# A helical minibinder for dCTP deaminase

A tryptophan on a β-strand was the landmark of this site on dCTP deaminase, an enzyme that converts dCTP to dUTP. All structures and binding outcomes described here came from computational prediction, not experiment.

Target sequence: MILTHDRILKLIKKGKLKIEPYDESAVGPASIDLTLAGQLRVFTKKREIIDGGTDYKSVTTLIDIDPVKGFVLQPGDLAMGITVERVTLPTDIAAWINSRSSFARIGLMSHITAPFIMPGVSNKQVLEIYNAGPKPIRLMKGMKICQLVFQECRGDAKYTGVFKDQEL

Starting binder: SEFEEFLEFILKFLKKHFGFSDYELEIIREAIRELYSLKSFRAYFKRLRKEVKSMNESEKVVAIRQFMNALPSFLLELAQRQAN

Co-folded model of the target and the binder:
């Protein structure tokens, strides 16, 4: 079952679903908006061949988003961002990451692979931000970058894998 | 049924090519079952089933990735209808 506005608010009030910091105005009819934090990881310009075993931090550099100019993501470029909010899910709720429609129309993707968050996690969300569109796109600290849609799952689970605690 | 057959095809494809765990596949299964009550999703799902029959493996990877990327928008649509 997909959670609607009143169910999301009820779970937050009970402390079973946590969004920290919490902004009630971010709760839509059946979603909650998340905001982009002030740092990105961008790929280094060094020409090198990498594979699936490569530590992503060894081929990227951490940058601050300029508070006035933002960061301009070029067509075809990938950057990693992170949400301001820490999301804590109960063991019976998964969350799907949806790109907001205004960003989807210009080709901005907030994920490349698995578009959902496992039940029982408690972390900030690392986003794979890709510009699939034809024009440069400006990213700003504090922008609403994606939204979560919540699914009730059968049975209980808690994700305890390598990415239990997410960082940029 | 044709729905169950194609659903199982998608889940096996996701396991093989995208590396989803059995637990993740059950989350996806439940989502797709919920979505099948939605007319727009049924039309999309049936169209994809027909198109996939003529695709090679790399074309299927692209199509199934696009399908996965579309799921959150359909889930949002379904939830908004249930709220009204």
């Amino acid at each position: 079952m997909i959670l609607t506005h009143d169910r999301i608010l009820k779970l937050i009030k009970k402390g079973k679903l946590k969004i920290e910091p919490y902004d009630e105005s971010a709760v839509g009819p059946a979603s909650i908006d998340l905001t982009l934090a002030g740092q990105l990881r961008v790929f280094t310009k060094k020409r090198e061949i990498i594979d699936g075993g490569t530590d992503y931090k060894s081929v990227t550099t951490l940058i601050d988003i300029d508070p006035v100019k933002g960061f301009v993501l070029q067509p075809g470029d990938l950057a990693m961002g992170i949400t301001v909010e820490r999301v804590t899910l109960p063991t019976d709720i998964a969350a799907w990451i949806n790109s907001r429609s205004s960003f989807a129309r210009i080709g901005l993707m907030s994920h490349i692979t698995a578009p959902f968050i496992m039940p029982g996690v408690s972390n900030k969300q690392v986003l794979e931000i890709y510009n699939a569109g034809p024009k440069p796109i400006r990213l700003m600290k504090g922008m609403k970058i994606c939204q979560l849609v919540f699914q009730e799952c059968r049975g209980d689970a808690k994700y305890t894998g390598v990415f239990k605690d997410q960082e940029l | 049924s044709e729905f169950e057959e194609f659903l199982e095809f998608i889940l096996k494809f996701l396991k093989k090519h995208f590396g989803f765990s059995d637990y993740e596949l059950e989350i996806i299964r439940e989502a797709i079952r919920e979505l099948y009550s939605l007319k727009s999703f049924r039309a999309y799902f049936k169209r994809l089933r027909k198109e996939v029959k003529s695709m090679n493996e790399s074309e299927k990877v692209v199509a199934i990735r696009q399908f996965m990327n579309a799921l959150p928008s359909f889930l949002l649509e379904l939830a908004q209808r249930q709220a009204n």

The binder's helices 2 and 4 met over that tryptophan, target W96. Helix 2 also covered target F116, M118 and P119, while helix 4 ran toward the target's N-terminus. Each trial mutated the best binder so far, called the template, and was compared with it.

## Helix 4 at the target's N-terminus

Trial 1 was A79->G, late in helix 4, where the alanine rested against target I2. The predicted binding outlook was positive, and the variant became the template. G79 only grazed target I2, T4 and A30, but binder L78 now reached target I2, while binder S73 lost a hydrogen bond to target N98. Removing the methyl group may have let the helix settle closer, outweighing glycine's usual cost to helix stability.

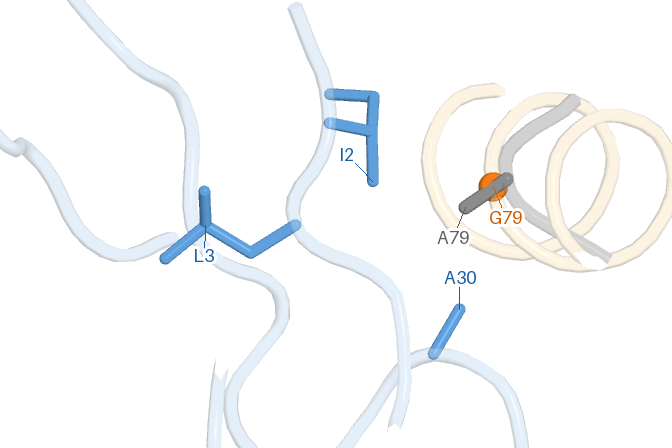
A79->G near target I2, L3 and A30, with the old side chain gray, the new one orange and target residues blue. Dashes in these pictures mark polar contacts in a single prediction; the discussion ignores those that don't recur across predictions.

## The tryptophan and the neighboring hydrophobic patch

Trial 2, A31->L, replaced a helix 2 alanine that lay against target W96. The predicted effect on binding was strongly unfavorable. Leucine touched target W96 and Q151, and helix 4 gained contacts, but binder F20, Y23 and E26 lost their contacts with target F116, K158 and A157, respectively. The extra bulk probably pried helix 2 away.

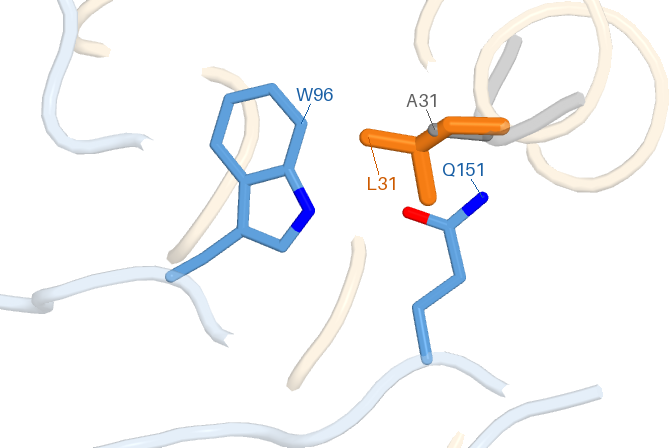
A31->L beside target W96 and Q151.

Trial 3 was Y23->R, at a helix 2 tyrosine nestled among target M118, P119, A157, K158 and Y159. According to the prediction, the variant bound far worse than the template. Arginine found no stable partner, and the binder shifted its pose. A flexible, charged chain seemed a poor substitute for a ring on this largely nonpolar patch.

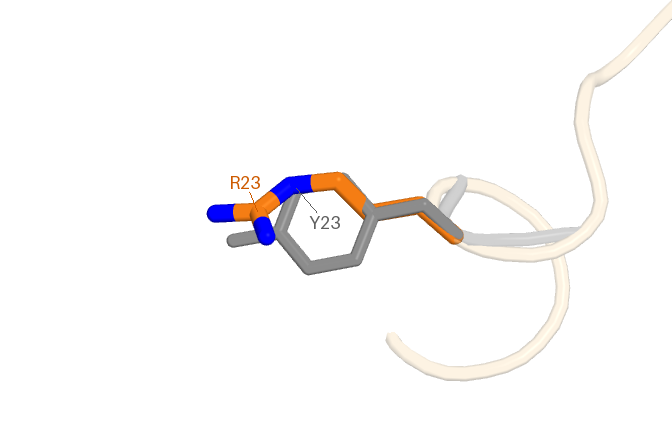
Y23->R, with the two binder models superimposed.

Trial 4, M68->Q + P72->S, altered two helix 4 residues that touched target W96; the proline also met target I97, N98 and P115. In the modelled complex, the variant bound far less favorably than the template. Q68 left the tryptophan and only brushed target A114 and P115. S72 stayed against it and hydrogen-bonded to target N98, but binder A31 lost its tryptophan contact. New polar bonds apparently did not repay the lost nonpolar cover, though neither mutation could be blamed individually.

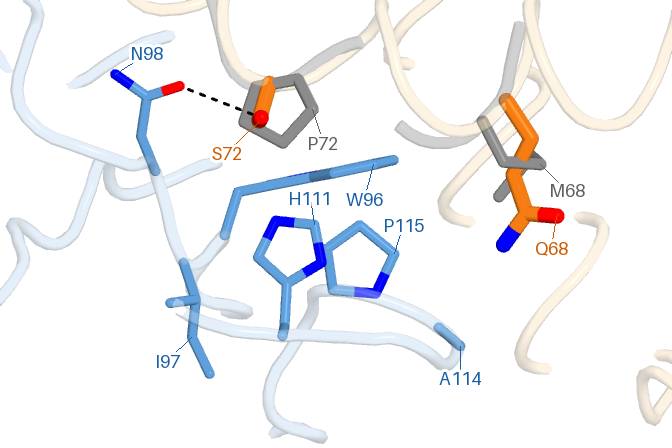
M68->Q + P72->S near target W96, I97, N98, A114 and P115.

Trial 5, P72->M, changed that proline alone. The predicted binding outlook was negative. Methionine retained target W96, N98 and P115 but not I97, and binder Y23 slipped off target K158 and Y159. Hydrophobicity alone seemed insufficient; proline's compact ring, or its influence on the helix backbone, probably mattered too.

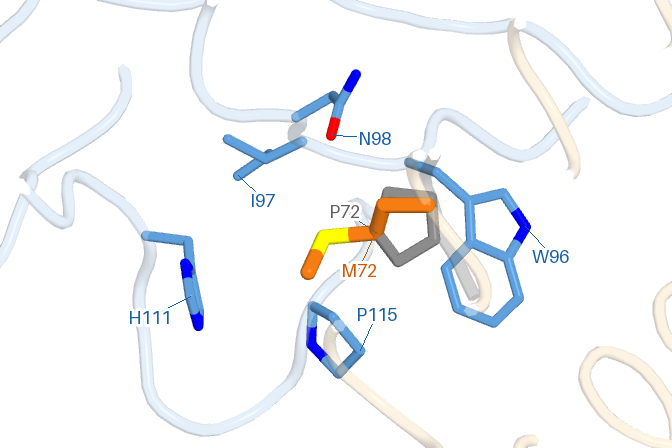
P72->M among target W96, I97, N98 and P115.

## The flanking loops and the helix 2 face

Trial 6 was N69->Q + Q80->Y, both on helix 4. The asparagine had lightly touched target M109, H111, I112 and T113, and the glutamine had skimmed target P29 and A30. The computed effect on binding was favorable, and both mutations entered the template. Q69 pressed against target M109 and H111 and hydrogen-bonded to the backbone of I112, while Y80 lay on target P29 and A30. Binder E34 and Q82 also gained hydrogen bonds to the backbone of target M1 and I2, respectively. Longer reach and a broader ring plausibly firmed up loose contacts, but neither mutation was tested alone.

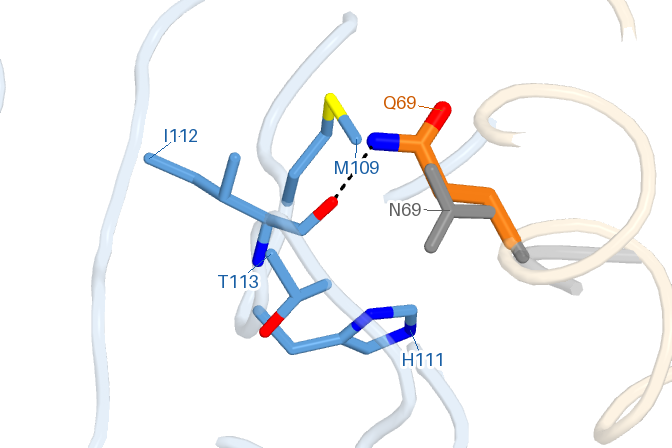
N69->Q beside target M109, H111, I112 and T113.

Trial 7 repeated Y23->R on the new template, where the tyrosine still contacted target M118, P119 and A157 through Y159. The variant was predicted to bind far worse than the template. Arginine again held no lasting contact, and binder Y80 lost target A30. The gains on helix 4 apparently could not replace this aromatic anchor.

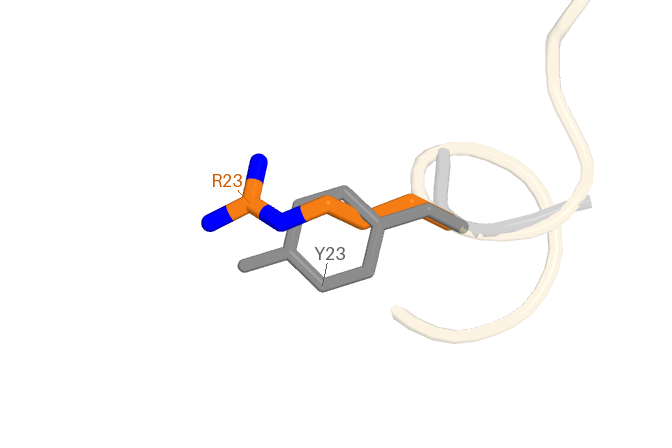
Y23->R in the binder carrying Q69 and Y80, with the models superimposed.

Trial 8 was I27->Y + M68->I. The isoleucine on helix 2 had fitted against target A94, F116, M118 and P119, with a backbone hydrogen bond to Q151, and the methionine had covered target W96. In the modelled complex, binding was far less favorable than with the template. The binder moved to another surface, where Y27 met target D66, P67 and V68 and I68 made only glancing contacts. Either a bulky ring at 27 or a shorter, branched chain at 68 could have spoiled the original fit.

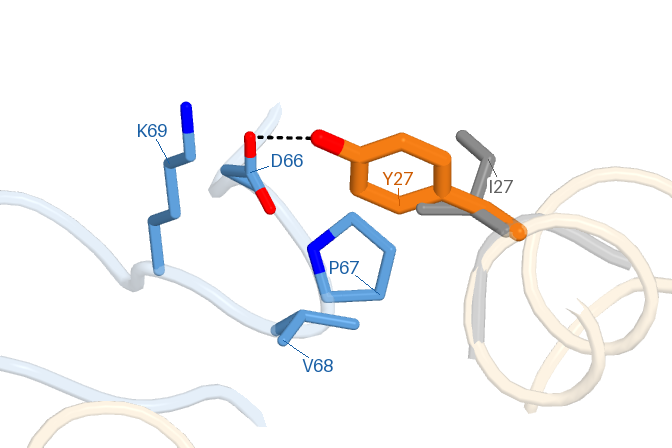
I27->Y near target D66, P67, V68 and K69, with the models superimposed.

## Around the rim of the site

Trial 9, R33->E, reversed the charge of a helix 2 residue with no consistent target contact. The predicted binding outlook was neutral, so the template was kept. Glutamate formed a salt bridge with target R154. Such pairs often add little when exposed to water, which may explain the result.

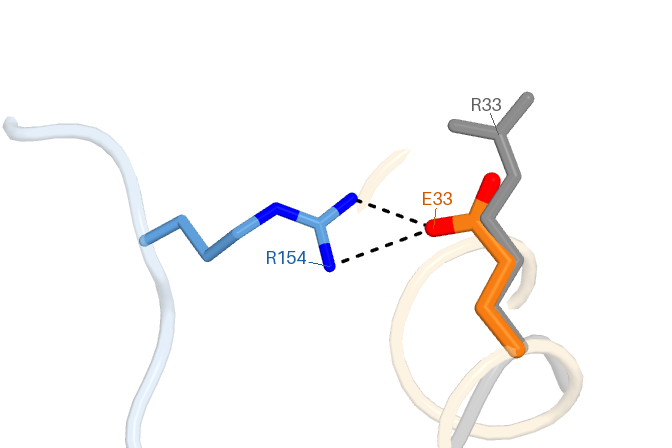
R33->E beside target R154.

Trial 10 was L76->I, at a helix 4 leucine that bridged target A30 and V149. The predicted effect on binding was unfavorable. Isoleucine kept only V149, and binder E34 and Q82 each lost a contact with the target's N-terminus. Branching nearer the backbone probably made it a poorer fit, despite its similar size.

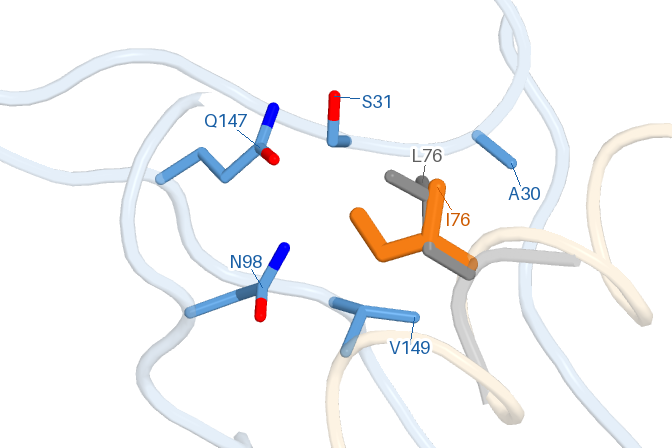
L76->I near target A30, S31 and V149.

Trial 11, E26->D + F45->Y, changed residues on helices 2 and 3 that had no persistent target contact in this template. According to the prediction, the variant bound about as well as the template, which stayed in place. Neither new residue engaged the target, consistent with tolerance of conservative changes outside the contact surface. Binder E34 lost its hydrogen bond to target M1 without evident cost.

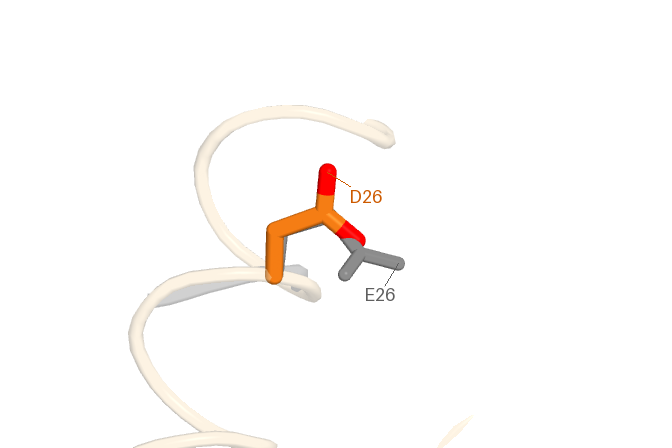
E26->D, with no target residue close enough to draw.

Trial 12 was Y80->Q + Q82->R. The tyrosine had covered target P29 and A30, and the glutamine had touched target I2 and bonded to its backbone. In the modelled complex, the variant bound about as favorably as the template and was not adopted. Both new side chains made only faint contacts, and binder L78 lost target I2. However, binder E34 bonded to the I2 backbone and binder A83 reached target P29, perhaps compensating. Y80 thus appeared dispensable, at least alongside R82.

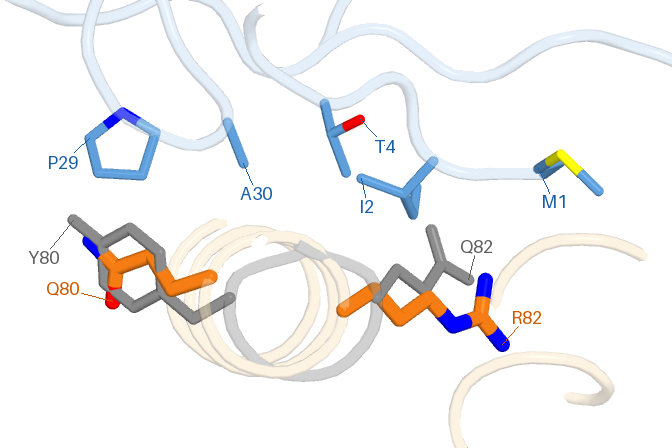
Y80->Q + Q82->R near target M1, I2, T4, P29 and A30.

## The target-facing side of helix 4

Trial 13, G79->L, replaced the glycine that sat just within reach of target I2, T4 and A30. The predicted binding outlook was strongly negative. No reliable binding arrangement emerged, so new contacts could not be assigned. Glycine, alanine and leucine ranked in that order, suggesting little room for a side chain here.

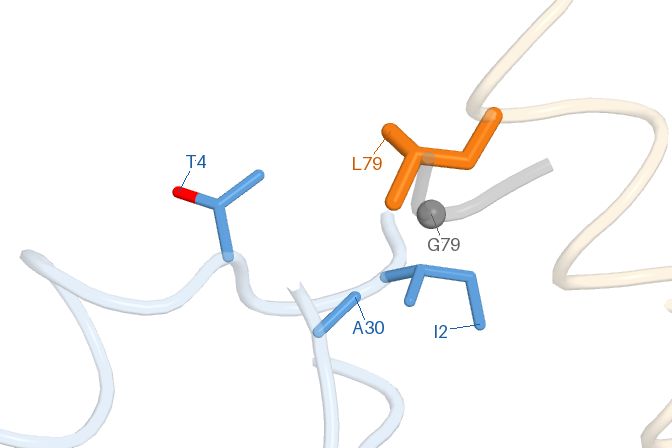
G79->L near target I2, T4 and A30.

Trial 14 was L71->R, at a leucine lying against target W96. The computed effect on binding was strongly unfavorable. The model could not place the binder with confidence. Arginine can stack on tryptophan, but here it probably put a charge into the nonpolar cluster around the ring.

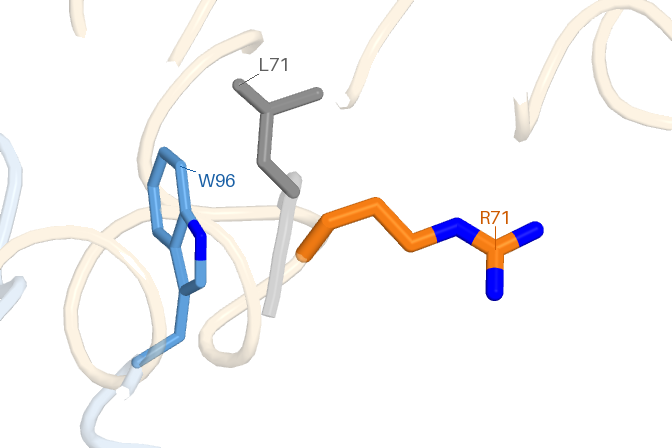
L71->R beside target W96, with the variant overlaid on the template's pose.

Trial 15, P72->R, replaced the proline seated against target W96, I97, N98 and P115. The variant was predicted to bind far worse than the template. Its placement was too uncertain to interpret. Together with the serine and methionine variants, it suggested that this spot suited proline's compact, rigid, nonpolar shape.

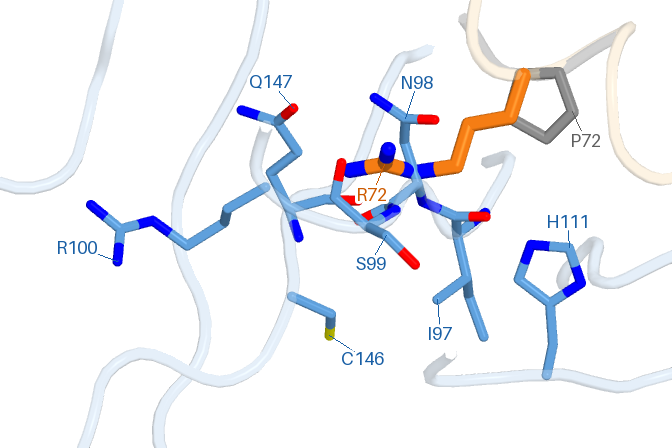
P72->R near target I97, N98, R100 and H111, with the variant overlaid on the template's pose.

## The interface as a whole

The best design came from trial 6 and carried A79->G + N69->Q + Q80->Y. It was predicted to bind far better than the starting binder, with a confidently modelled interface.

Final binder: SEFEEFLEFILKFLKKHFGFSDYELEIIREAIRELYSLKSFRAYFKRLRKEVKSMNESEKVVAIRQFMQALPSFLLELGYRQAN

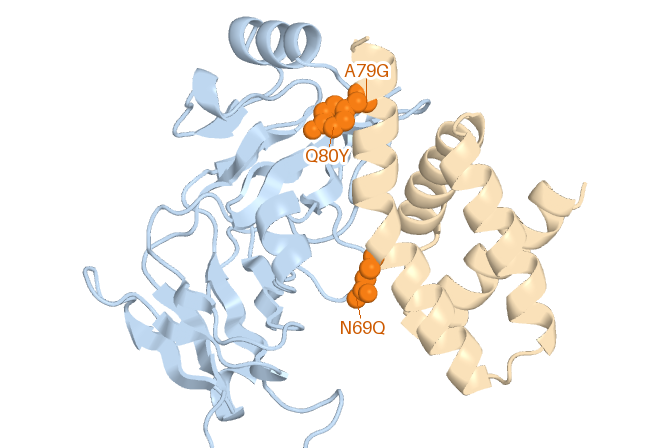
The final complex, with the target pale blue, the binder pale orange and the side chains that differ from the start as orange spheres.

The predictions favored a snug nonpolar collar around target W96, built from binder A31, M68, L71, P72 and L75, with a small residue at 31, leucine at 71 and proline at 72. On helix 2, they favored keeping the aromatic Y23 and the aliphatic I27 over target M118 and P119, although I27 and M68 were changed only in paired mutations. Along helix 4, they preferred leucine at 76 and glycine at 79. The best design also had Q69 reaching the backbone of target I112, while positions 26, 33, 45, 80 and 82 tolerated the changes tried.

The changes to avoid, by these predictions, were bulk at 31 or 79, β-branching at 76, and arginine at 23, 71 or 72. An added salt bridge at the rim brought no predicted gain, so close shape matching over the hydrophobic center appeared to matter most.